# Nanobody mutations against a TrmB domain protein

The target is the transcription regulator TrmB N-terminal domain-containing protein of Bifidobacterium myosotis.

Target sequence: MSSRLVRDTVDLSEQERQVYAFIQQRRGAQSDDVAGLLRVGKRQAQKILARLVDCGLLRRVGAGRSTRYMLVGEVSK

Starting nanobody, numbered sequentially rather than by an antibody scheme: QVQLVESGGGSVQPGESLRLSCQASGRTEALIYTAWYRQAPGKQRELVARIFRGGETEYGDSAWGRFTISRDNTRNTVYLQMTSLNVEDTAVYYCNGGELDIGSSWTLYLYWGRGTQVTVSS

In silico complex, binder last:
């Protein structure tokens, strides 16, 4: 049984850090914006964004081609 | 450091309701969100609901409008109200908190409770 004081960590990859900071500065982005930023294909950009959503750092707004990714709440400190 | 303690689990019949509680202590102001996850035997852990510091909420597909997450800041407690329970909601429910350090490490620290069992059976 693990202690409640023991925590897991998730290190953000360089690309994930870039995306997070990009969205923070712009107050949102679509996957095409992220693909352009990272110079990757749209599928890879969506995979990175999905990882950040799964971690609870971004949320999706809208649907289909109008989906935007935004920061969720304020980041502490 | 943050400690999370779940309570409120138990056995109920299909269609009944149950409220789970997650009490946080320690450096609770460091959390950017608190969430409920669940894990049924043989399945991967999945998000049930998350509440962010600013009050926004997010629900996993399994909640399907039946579950509500809420927070009482005076008690440092996050609740999961579950209604219309069915057998497929049987799982261990875990409280989770996230702390993002974007200063030098860019690390998301996750805090987990021990879990509380919810069993739905006739």
């Amino acid at each position: 049984m693990s202690s409640r004081l023991v925590r897991d960590t998730v290190d953000l990859s360089e690309q994930e850090r870039q995306v997070y900071a990009f969205i923070q500065q712009r107050r949102g982005a679509q996957s095409d914006d992220v693909a352009g930023l990272l110079r990757v294909g749209k599928r890879q950009a969506q995979k990175i964004l999905a990882r950040l959503v799964d971690c609870g750092l971004l949320r999706r707004v809208g649907a289909g081609r109008s989906t935007r990714y935004m920061l969720v709440g304020e980041v502490s400190k | 450091q943050v400690q999370l303690v779940e309570s409120g689990g138990g056995s109920v019949q299909p269609g009944e309701s149950l409220r789970l509680s997650c009490q946080a202590s320690g450096r609770t102001e460091a959390l950017i969100y608190t969430a409920w996850y669940r894990q049924a035997p043989g399945k991967q852990r999945e998000l049930v609901a998350r509440i962010f510091r600013g009050g926004e909420t997010e629900y996993g597909d399994s909640a399907w409008g039946r579950f509500t997450i809420s927070r009482d800041n005076t008690r440092n407690t996050v609740y999961l109200q579950m209604t219309s329970l069915n057998v497929e909601d049987t799982a261990v429910y875990y409280c989770n908190g996230g702390e993002l350090d974007i200063g030098s490490s860019w690390t998301l620290y996750l805090y987990w409770g021990r879990g509380t069992q919810v069993t739905v059976s006739s």

All structures and effects described here come from computational prediction, with no measurements of binding.

## Round 1

What do Arg50→Tyr in the binder's CDR2 and Leu100→Ile in its CDR3 do to the starting design?

Prediction: Computed binding goes down. Arg50 originally hydrogen-bonds to the backbone of target Asp54 and rests against Gly56, while binder Leu100 meets target Tyr20, Leu57 and Val75. The variant cannot be placed reliably on the target. Losing arginine's reach or changing leucine's shape could be responsible, and neither mutation is kept.

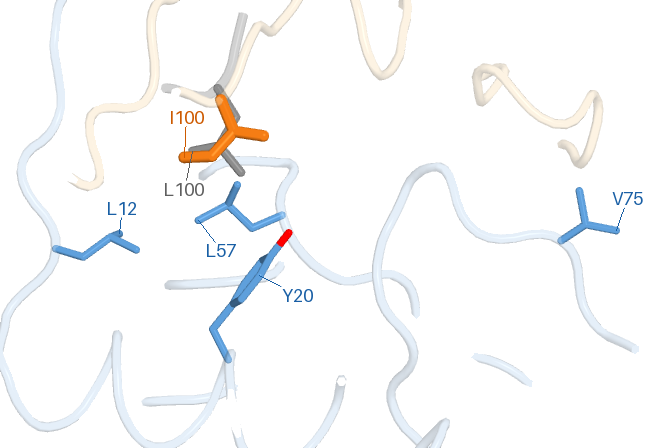
Leu100→Ile near target Tyr20, Leu57 and Val75, with the old side chain gray, the new one orange and target residues blue. Each close-up shows one of several predicted models, with close polar atoms joined by dashes; the text counts only contacts that most of the models share.

## Round 2

How does the binder respond to Gly98→Ala and Trp106→Phe, both in CDR3?

Prediction: It becomes a better predicted binder. Like tryptophan, Phe106 forms a backbone hydrogen bond with target Leu12 and nestles against Leu12, Arg17 and Tyr20. Binder position 98 makes no lasting contact before or after, and Ile32 loses touch with target Val75. The smaller ring may fit more comfortably, though this round cannot separate the mutations. Both enter the working design.

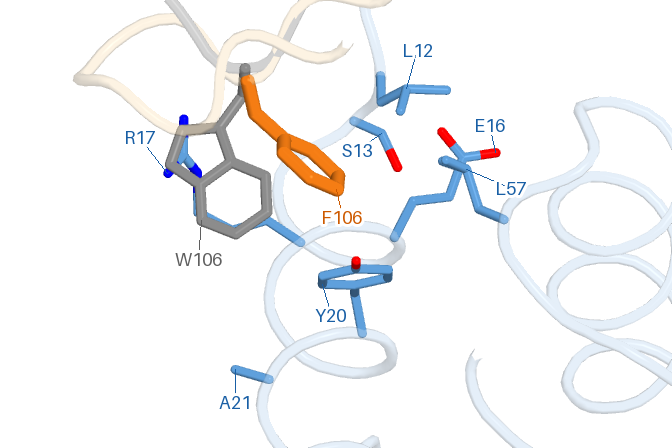
Trp106→Phe among target Leu12, Glu16, Arg17 and Tyr20.

## Round 3

What follows from pairing Phe106→Trp with Leu108→Ile in CDR3?

Prediction: Computed binding drops sharply. In the working design, the backbones of Phe106 and Leu108 pair with target Leu12 and Val10, respectively; the variant has no dependable bound arrangement. Isoleucine branches close to the backbone and might disturb this pairing, but the larger ring at 106 may also contribute. Both mutations are discarded.

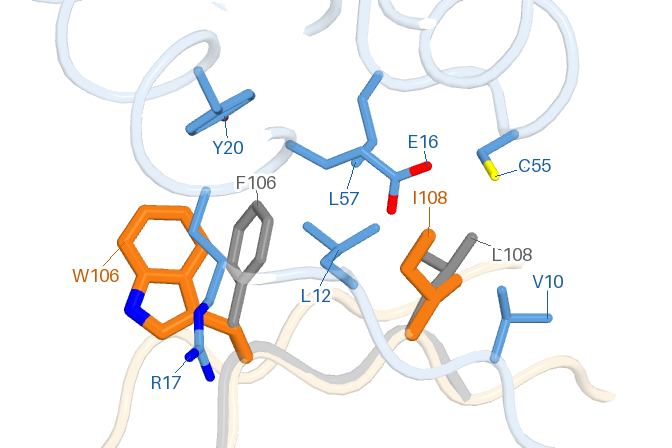
Phe106→Trp and Leu108→Ile beside target Val10, Leu12, Tyr20 and Cys55.

## Round 4

Does shortening an acidic CDR2 side chain, Glu58→Asp, matter?

Prediction: Computed binding is essentially unchanged. Glu58 only grazes target Val53, and aspartate makes no persistent contact. Binder Arg50 also stops resting against target Gly56. Position 58 appears peripheral, and the working design keeps glutamate.

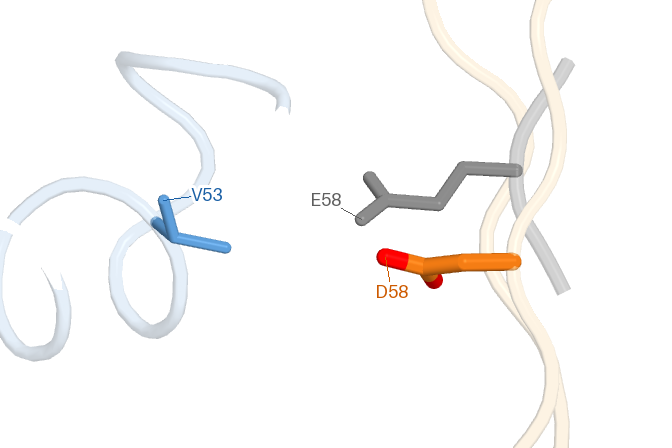
Glu58→Asp near target Val53.

## Round 5

What is the effect of Phe52→Ile in CDR2 with Phe106→Met in CDR3?

Prediction: The pair is predicted to impair binding. Ile52 retains contact with target Val72 and adds Gly73. Met106 still touches target Leu12, Arg17 and Tyr20 but loses the backbone bond to Leu12. Elsewhere, binder Arg50 lets go of target Asp54 and Gly56, and binder Tyr33 no longer packs against target Cys55. One or both rings may help seat the loops, and both stay.

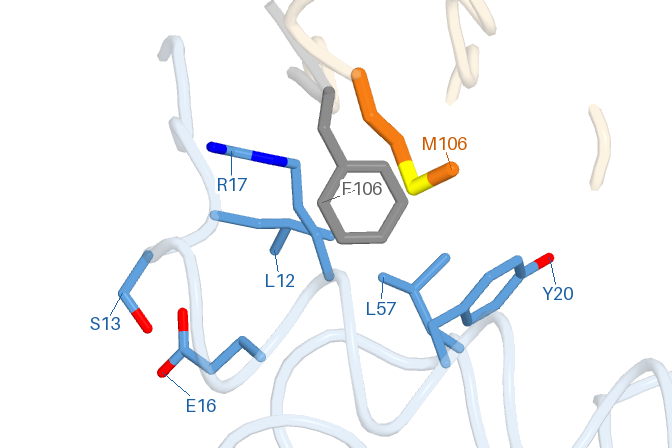
Phe106→Met among target Leu12, Arg17 and Tyr20.

## Round 6

How do Phe52→Lys in CDR2 and Tyr111→Glu in CDR3 fare?

Prediction: The variant is a far poorer predicted binder. Beforehand, Phe52 lies against target Val72 and Tyr111 against target Arg7; afterward, the binder's placement is uncertain. Trading broad rings for flexible, charged side chains plausibly removes useful packing, although the cost of each is unknown. Neither is adopted.

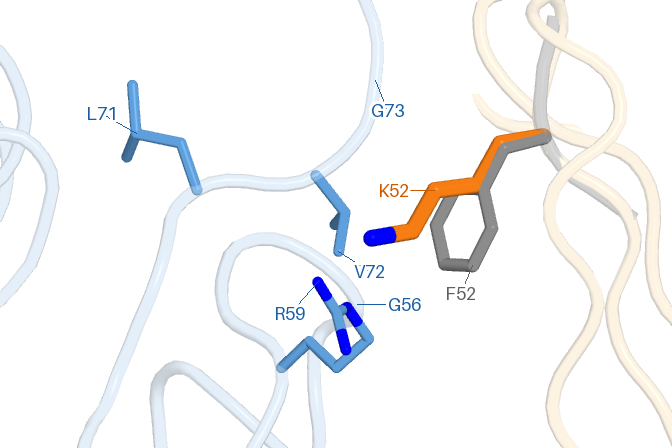
Phe52→Lys, overlaid on the earlier design's pose, near target Gly56, Arg59 and Val72.

## Round 7

What does Glu56→Tyr do in CDR2?

Prediction: Computed binding holds level. Glu56 has no regular partner, whereas tyrosine reaches target Arg59 and Val72. Binder Arg50 loses its packing against target Gly56, which may offset the added surface. The working design stays as it is.

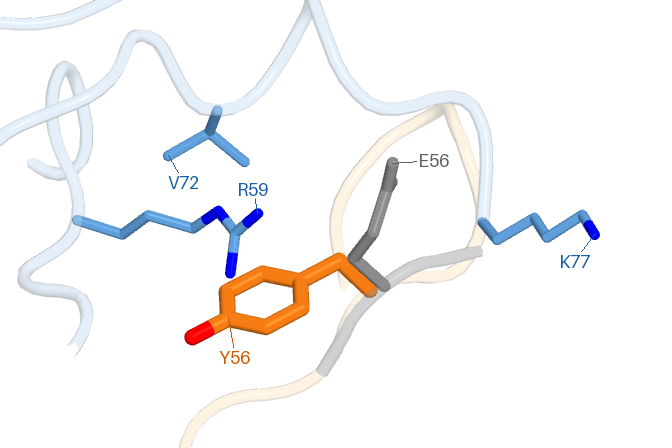
Glu56→Tyr beside target Arg59, Val72 and Lys77.

## Round 8

What if Glu56→Tyr comes together with Phe52→His?

Prediction: This combination is predicted to improve binding. Tyr56 again meets target Arg59 and Val72. His52 keeps phenylalanine's contact with target Val72 and adds target Gly56, and binder Arg50 retains its packing. Since Tyr56 alone makes little difference, the smaller, more polar ring at 52 seems to help, either by itself or in concert with the tyrosine. Both mutations are carried forward.

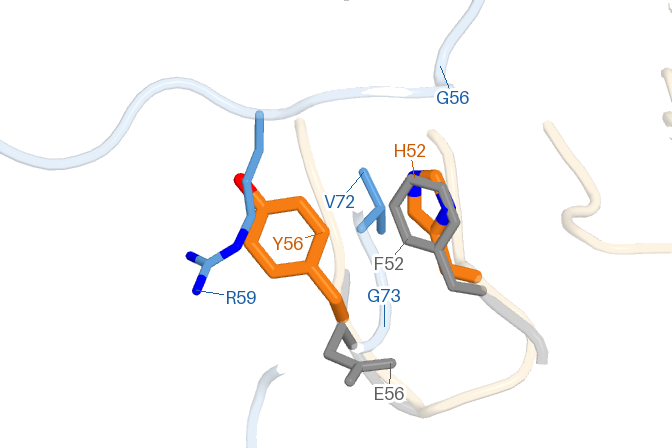
Phe52→His and Glu56→Tyr facing target Gly56, Arg59 and Val72.

## Round 9

How does Ser105→Thr in CDR3 affect the design?

Prediction: It is about as good a predicted binder as before. Serine only brushes target Arg17, while Thr105 hydrogen-bonds to it through the binder's backbone. The additional bond brings no clear advantage, so serine remains.

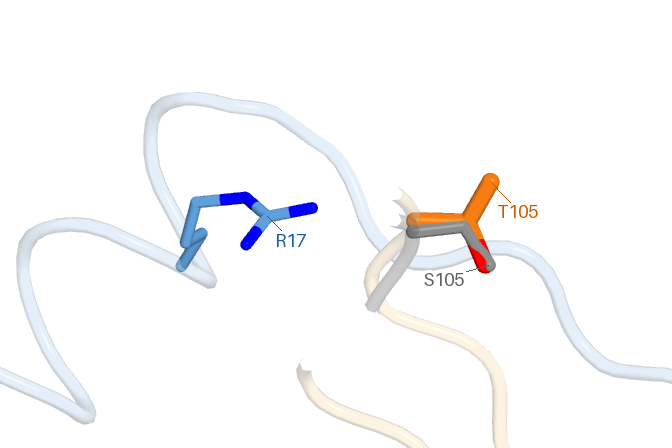
Ser105→Thr next to target Arg17.

## Round 10

What comes of Tyr33→Val in CDR1 plus Leu108→Phe in CDR3?

Prediction: Computed binding falls steeply. Tyr33 normally hydrogen-bonds to the backbone of target Cys55 and covers Cys55 and Gly56, while binder Leu108 pairs with the backbone of target Val10. No trustworthy complex emerges for the variant. Valine lacks tyrosine's reach and hydroxyl, and phenylalanine may crowd the paired strands, so either could be the cause. Both are dropped.

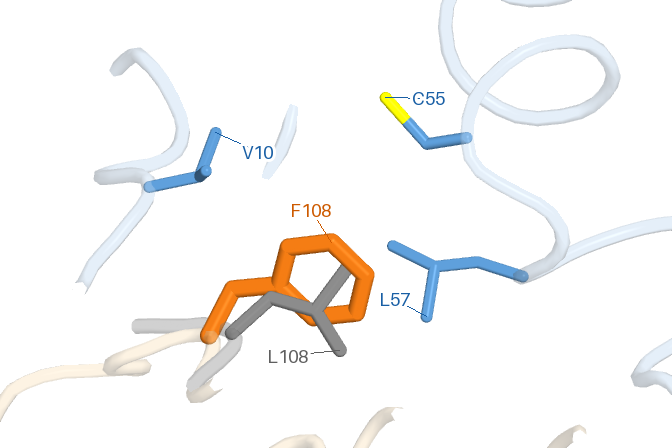
Leu108→Phe near target Val10, Cys55 and Leu57.

## Round 11

What happens with Arg50→Asn in CDR2 and Leu108→His in CDR3?

Prediction: They are predicted to impair binding severely. The original residues bond to the backbones of target Asp54 and Val10, respectively, but the variant's position is too uncertain to assign contacts. Asparagine may be too short to replace arginine, and histidine too polar beside target Val10. The working design takes neither.

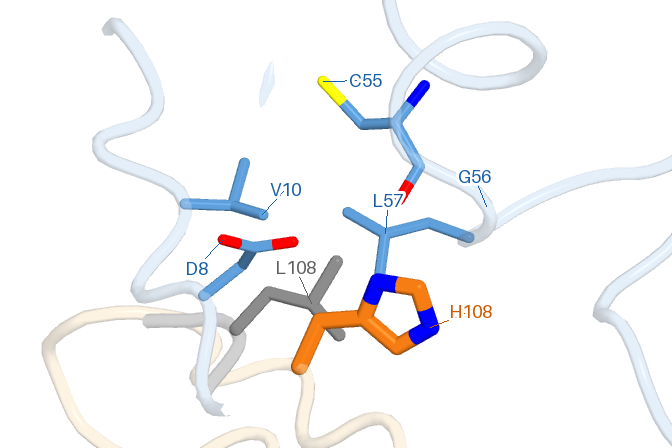
Leu108→His near target Asp8, Val10, Cys55 and Leu57.

## Round 12

Does Asp101→Tyr in CDR3 make a difference?

Prediction: Computed binding goes up. Neither residue touches the target consistently. Nearby, binder Ile102 gains packing against target Tyr20, while the backbone of binder Ser104 loses a hydrogen bond to target Arg17. A shift in the loop's preferred shape is possible, but the contacts do not settle the reason. Tyr101 joins the working design.

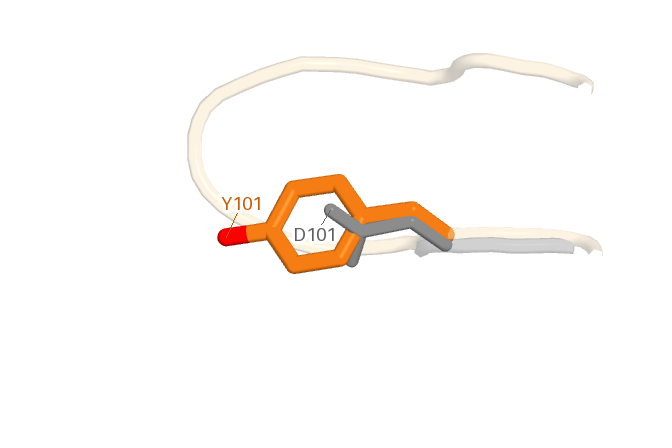
Asp101→Tyr, with no target residue close enough to show.

## Round 13

What results from Tyr56→Gln in CDR2 and Tyr109→His in CDR3?

Prediction: The result is a poorer predicted binder. Gln56 keeps contact with target Arg59 but gives up Val72. His109 preserves tyrosine's packing against target Arg7 and Thr9 and adds a hydrogen bond to Arg7, and binder Thr107 gains contact with target Thr9. Lost aromatic surface may outweigh these additions. Both tyrosines stay.

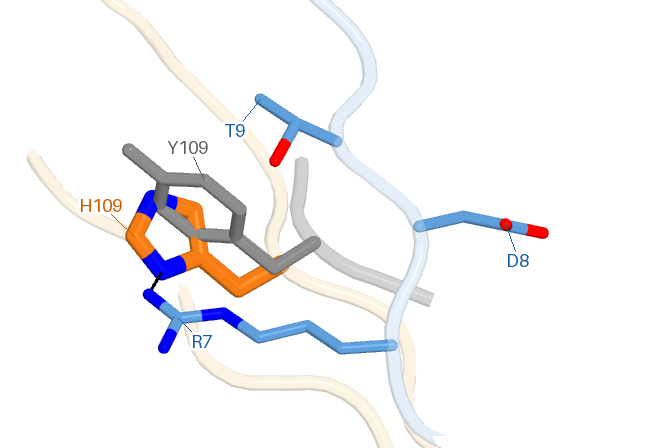
Tyr109→His alongside target Arg7, Asp8 and Thr9.

## Round 14

How does the design respond to Ile102→Val and Leu108→Lys in CDR3?

Prediction: Computed binding goes down by a wide margin. Before the change, Ile102 leans on target Tyr20, and binder Leu108 touches target Cys55 while pairing with Val10. The variant finds no convincing way to dock. Burying a charge at 108 could be costly, though shortening residue 102 may matter too. Neither mutation is retained.

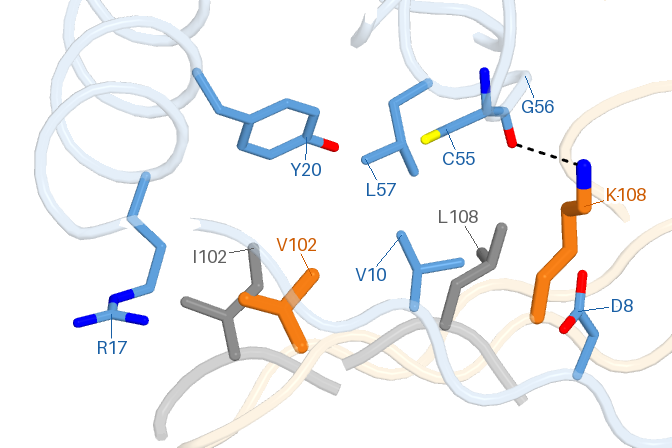
Leu108→Lys and Ile102→Val with target Val10, Tyr20 and Cys55.

## Round 15

What do Glu58→Pro in CDR2 and Leu110→Ala in CDR3 do together?

Prediction: They make a much poorer predicted binder. Ala110 keeps the backbone bond with target Asp8 but loses leucine's packing against Val10. Binder Pro58 lacks glutamate's faint contact with target Gly56, and binder Arg50 also comes away from that glycine. Lost hydrophobic contact, or proline's constraint on CDR2, could explain the drop. Both are set aside.

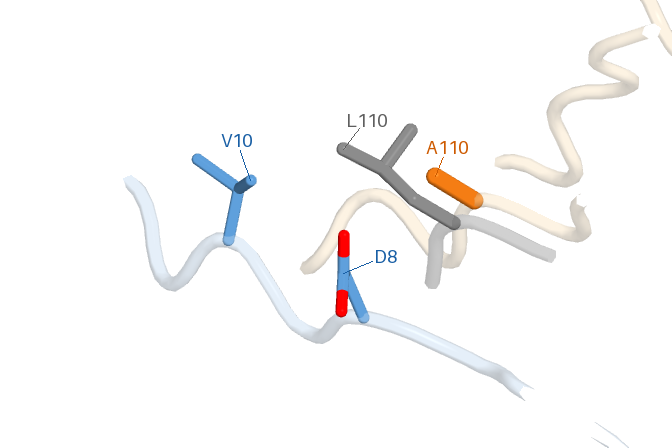
Leu110→Ala beside target Asp8 and Val10.

## Round 16

What does Phe106→Trp do on its own?

Prediction: It is predicted to impair binding greatly. Tryptophan preserves the backbone bond and the contacts with target Leu12, Arg17 and Tyr20, but loses Glu16. Binder Leu100 parts from target Leu57, Ile102 from target Tyr20, and Gly103 from target Arg17. New contacts from binder Gln3 to target Leu5 and Thr107 to target Thr9 do not compensate. The bulkier ring appears to displace its loop neighbors, so Phe106 stays.

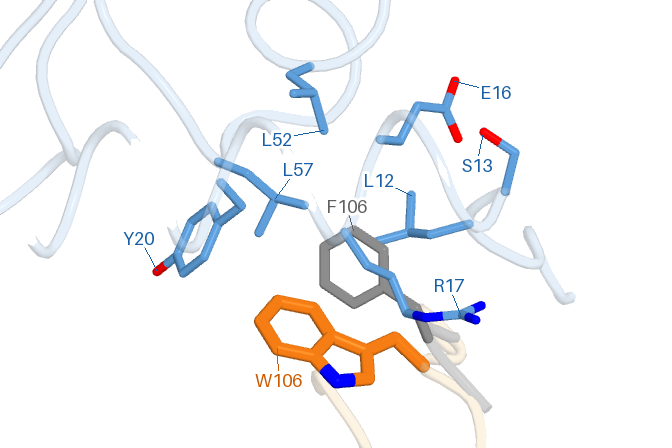
Phe106→Trp among target Leu12, Glu16, Arg17, Tyr20 and Leu57.

## Round 17

What is the effect of Gly103→Trp in CDR3?

Prediction: Computed binding declines. Glycine's backbone hydrogen bond to target Arg17 disappears, tryptophan finds no stable partner, and binder Ile102 loses contact with target Tyr20. The loop seems to give up contacts with nothing in return. The working design keeps glycine.

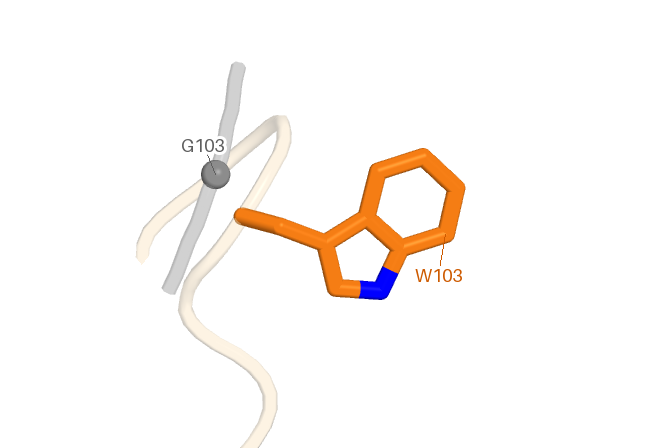
Gly103→Trp, with no target residue near enough to appear.

## Round 18

How do Leu100→Phe and Gly103→Lys in CDR3 fare?

Prediction: Computed binding stays about the same. Phe100 keeps target Tyr20 and Leu57, adds Leu12 and Val75, and hydrogen-bonds through its backbone to target Ser76. Binder Ala30 and Tyr101 also engage Ser76, and binder Ile32 reaches Val75. However, Lys103 loses the bond to target Arg17, and binder Ile102, Phe106 and Leu110 lose target Tyr20, Glu16 and Val10, respectively. Gains and losses apparently cancel, and neither mutation is kept.

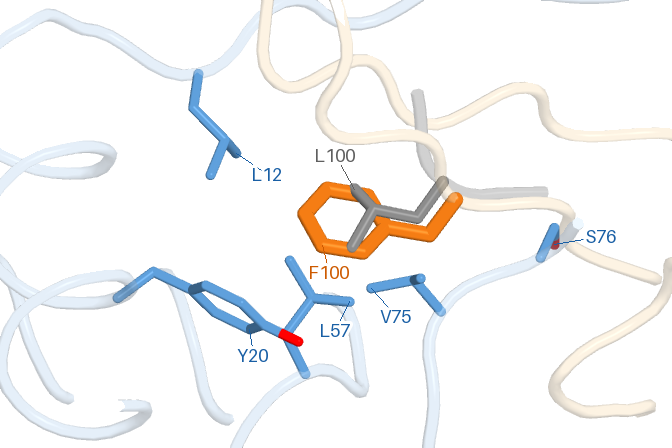
Leu100→Phe among target Leu12, Tyr20, Leu57, Val75 and Ser76.

## What this target wants from a binder

The best design is the one from round 12, a far better predicted binder than the start, with a confidently modelled interface. It carries Phe52→His, Glu56→Tyr, Gly98→Ala, Asp101→Tyr and Trp106→Phe.

Final sequence: QVQLVESGGGSVQPGESLRLSCQASGRTEALIYTAWYRQAPGKQRELVARIHRGGYTEYGDSAWGRFTISRDNTRNTVYLQMTSLNVEDTAVYYCNGAELYIGSSFTLYLYWGRGTQVTVSS

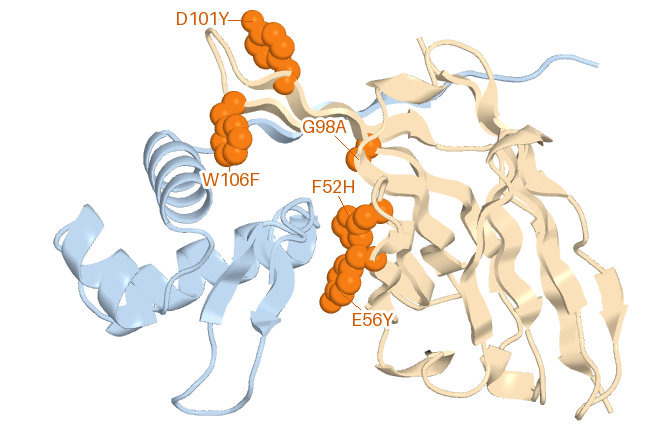
The final complex, with the target pale blue, the binder pale orange and the side chains that differ from the start as orange spheres.

The predictions favor a binder strand running alongside the target's, with the backbones of Phe106, Leu108, Leu110 and Trp112 bonded to target Leu12, Val10, Asp8 and Val6, respectively. The clearest side-chain preference is phenylalanine over tryptophan at 106. Leucine appears to suit 108 and 110, and tyrosine 109 and 111 beside target Arg7, although these positions change only alongside other mutations. Binder Leu100 and Ile102 add hydrophobic cover around target Tyr20, Gly103 offers its backbone to target Arg17, and Tyr101 seems to help indirectly.

At a second patch, the predictions favor keeping the long hydrogen-bond donors Tyr33 and Arg50, which reach the backbone of target Cys55 and Asp54. They also favor the rings of His52 and Tyr56 together around target Val72.

The changes they disfavor are tryptophan at binder position 103 or 106 and the combinations that replace Leu108, trim Leu110 or strip rings from the interface. An extra hydrogen bond or contact is not enough to raise computed binding, especially when existing packing is lost along the way.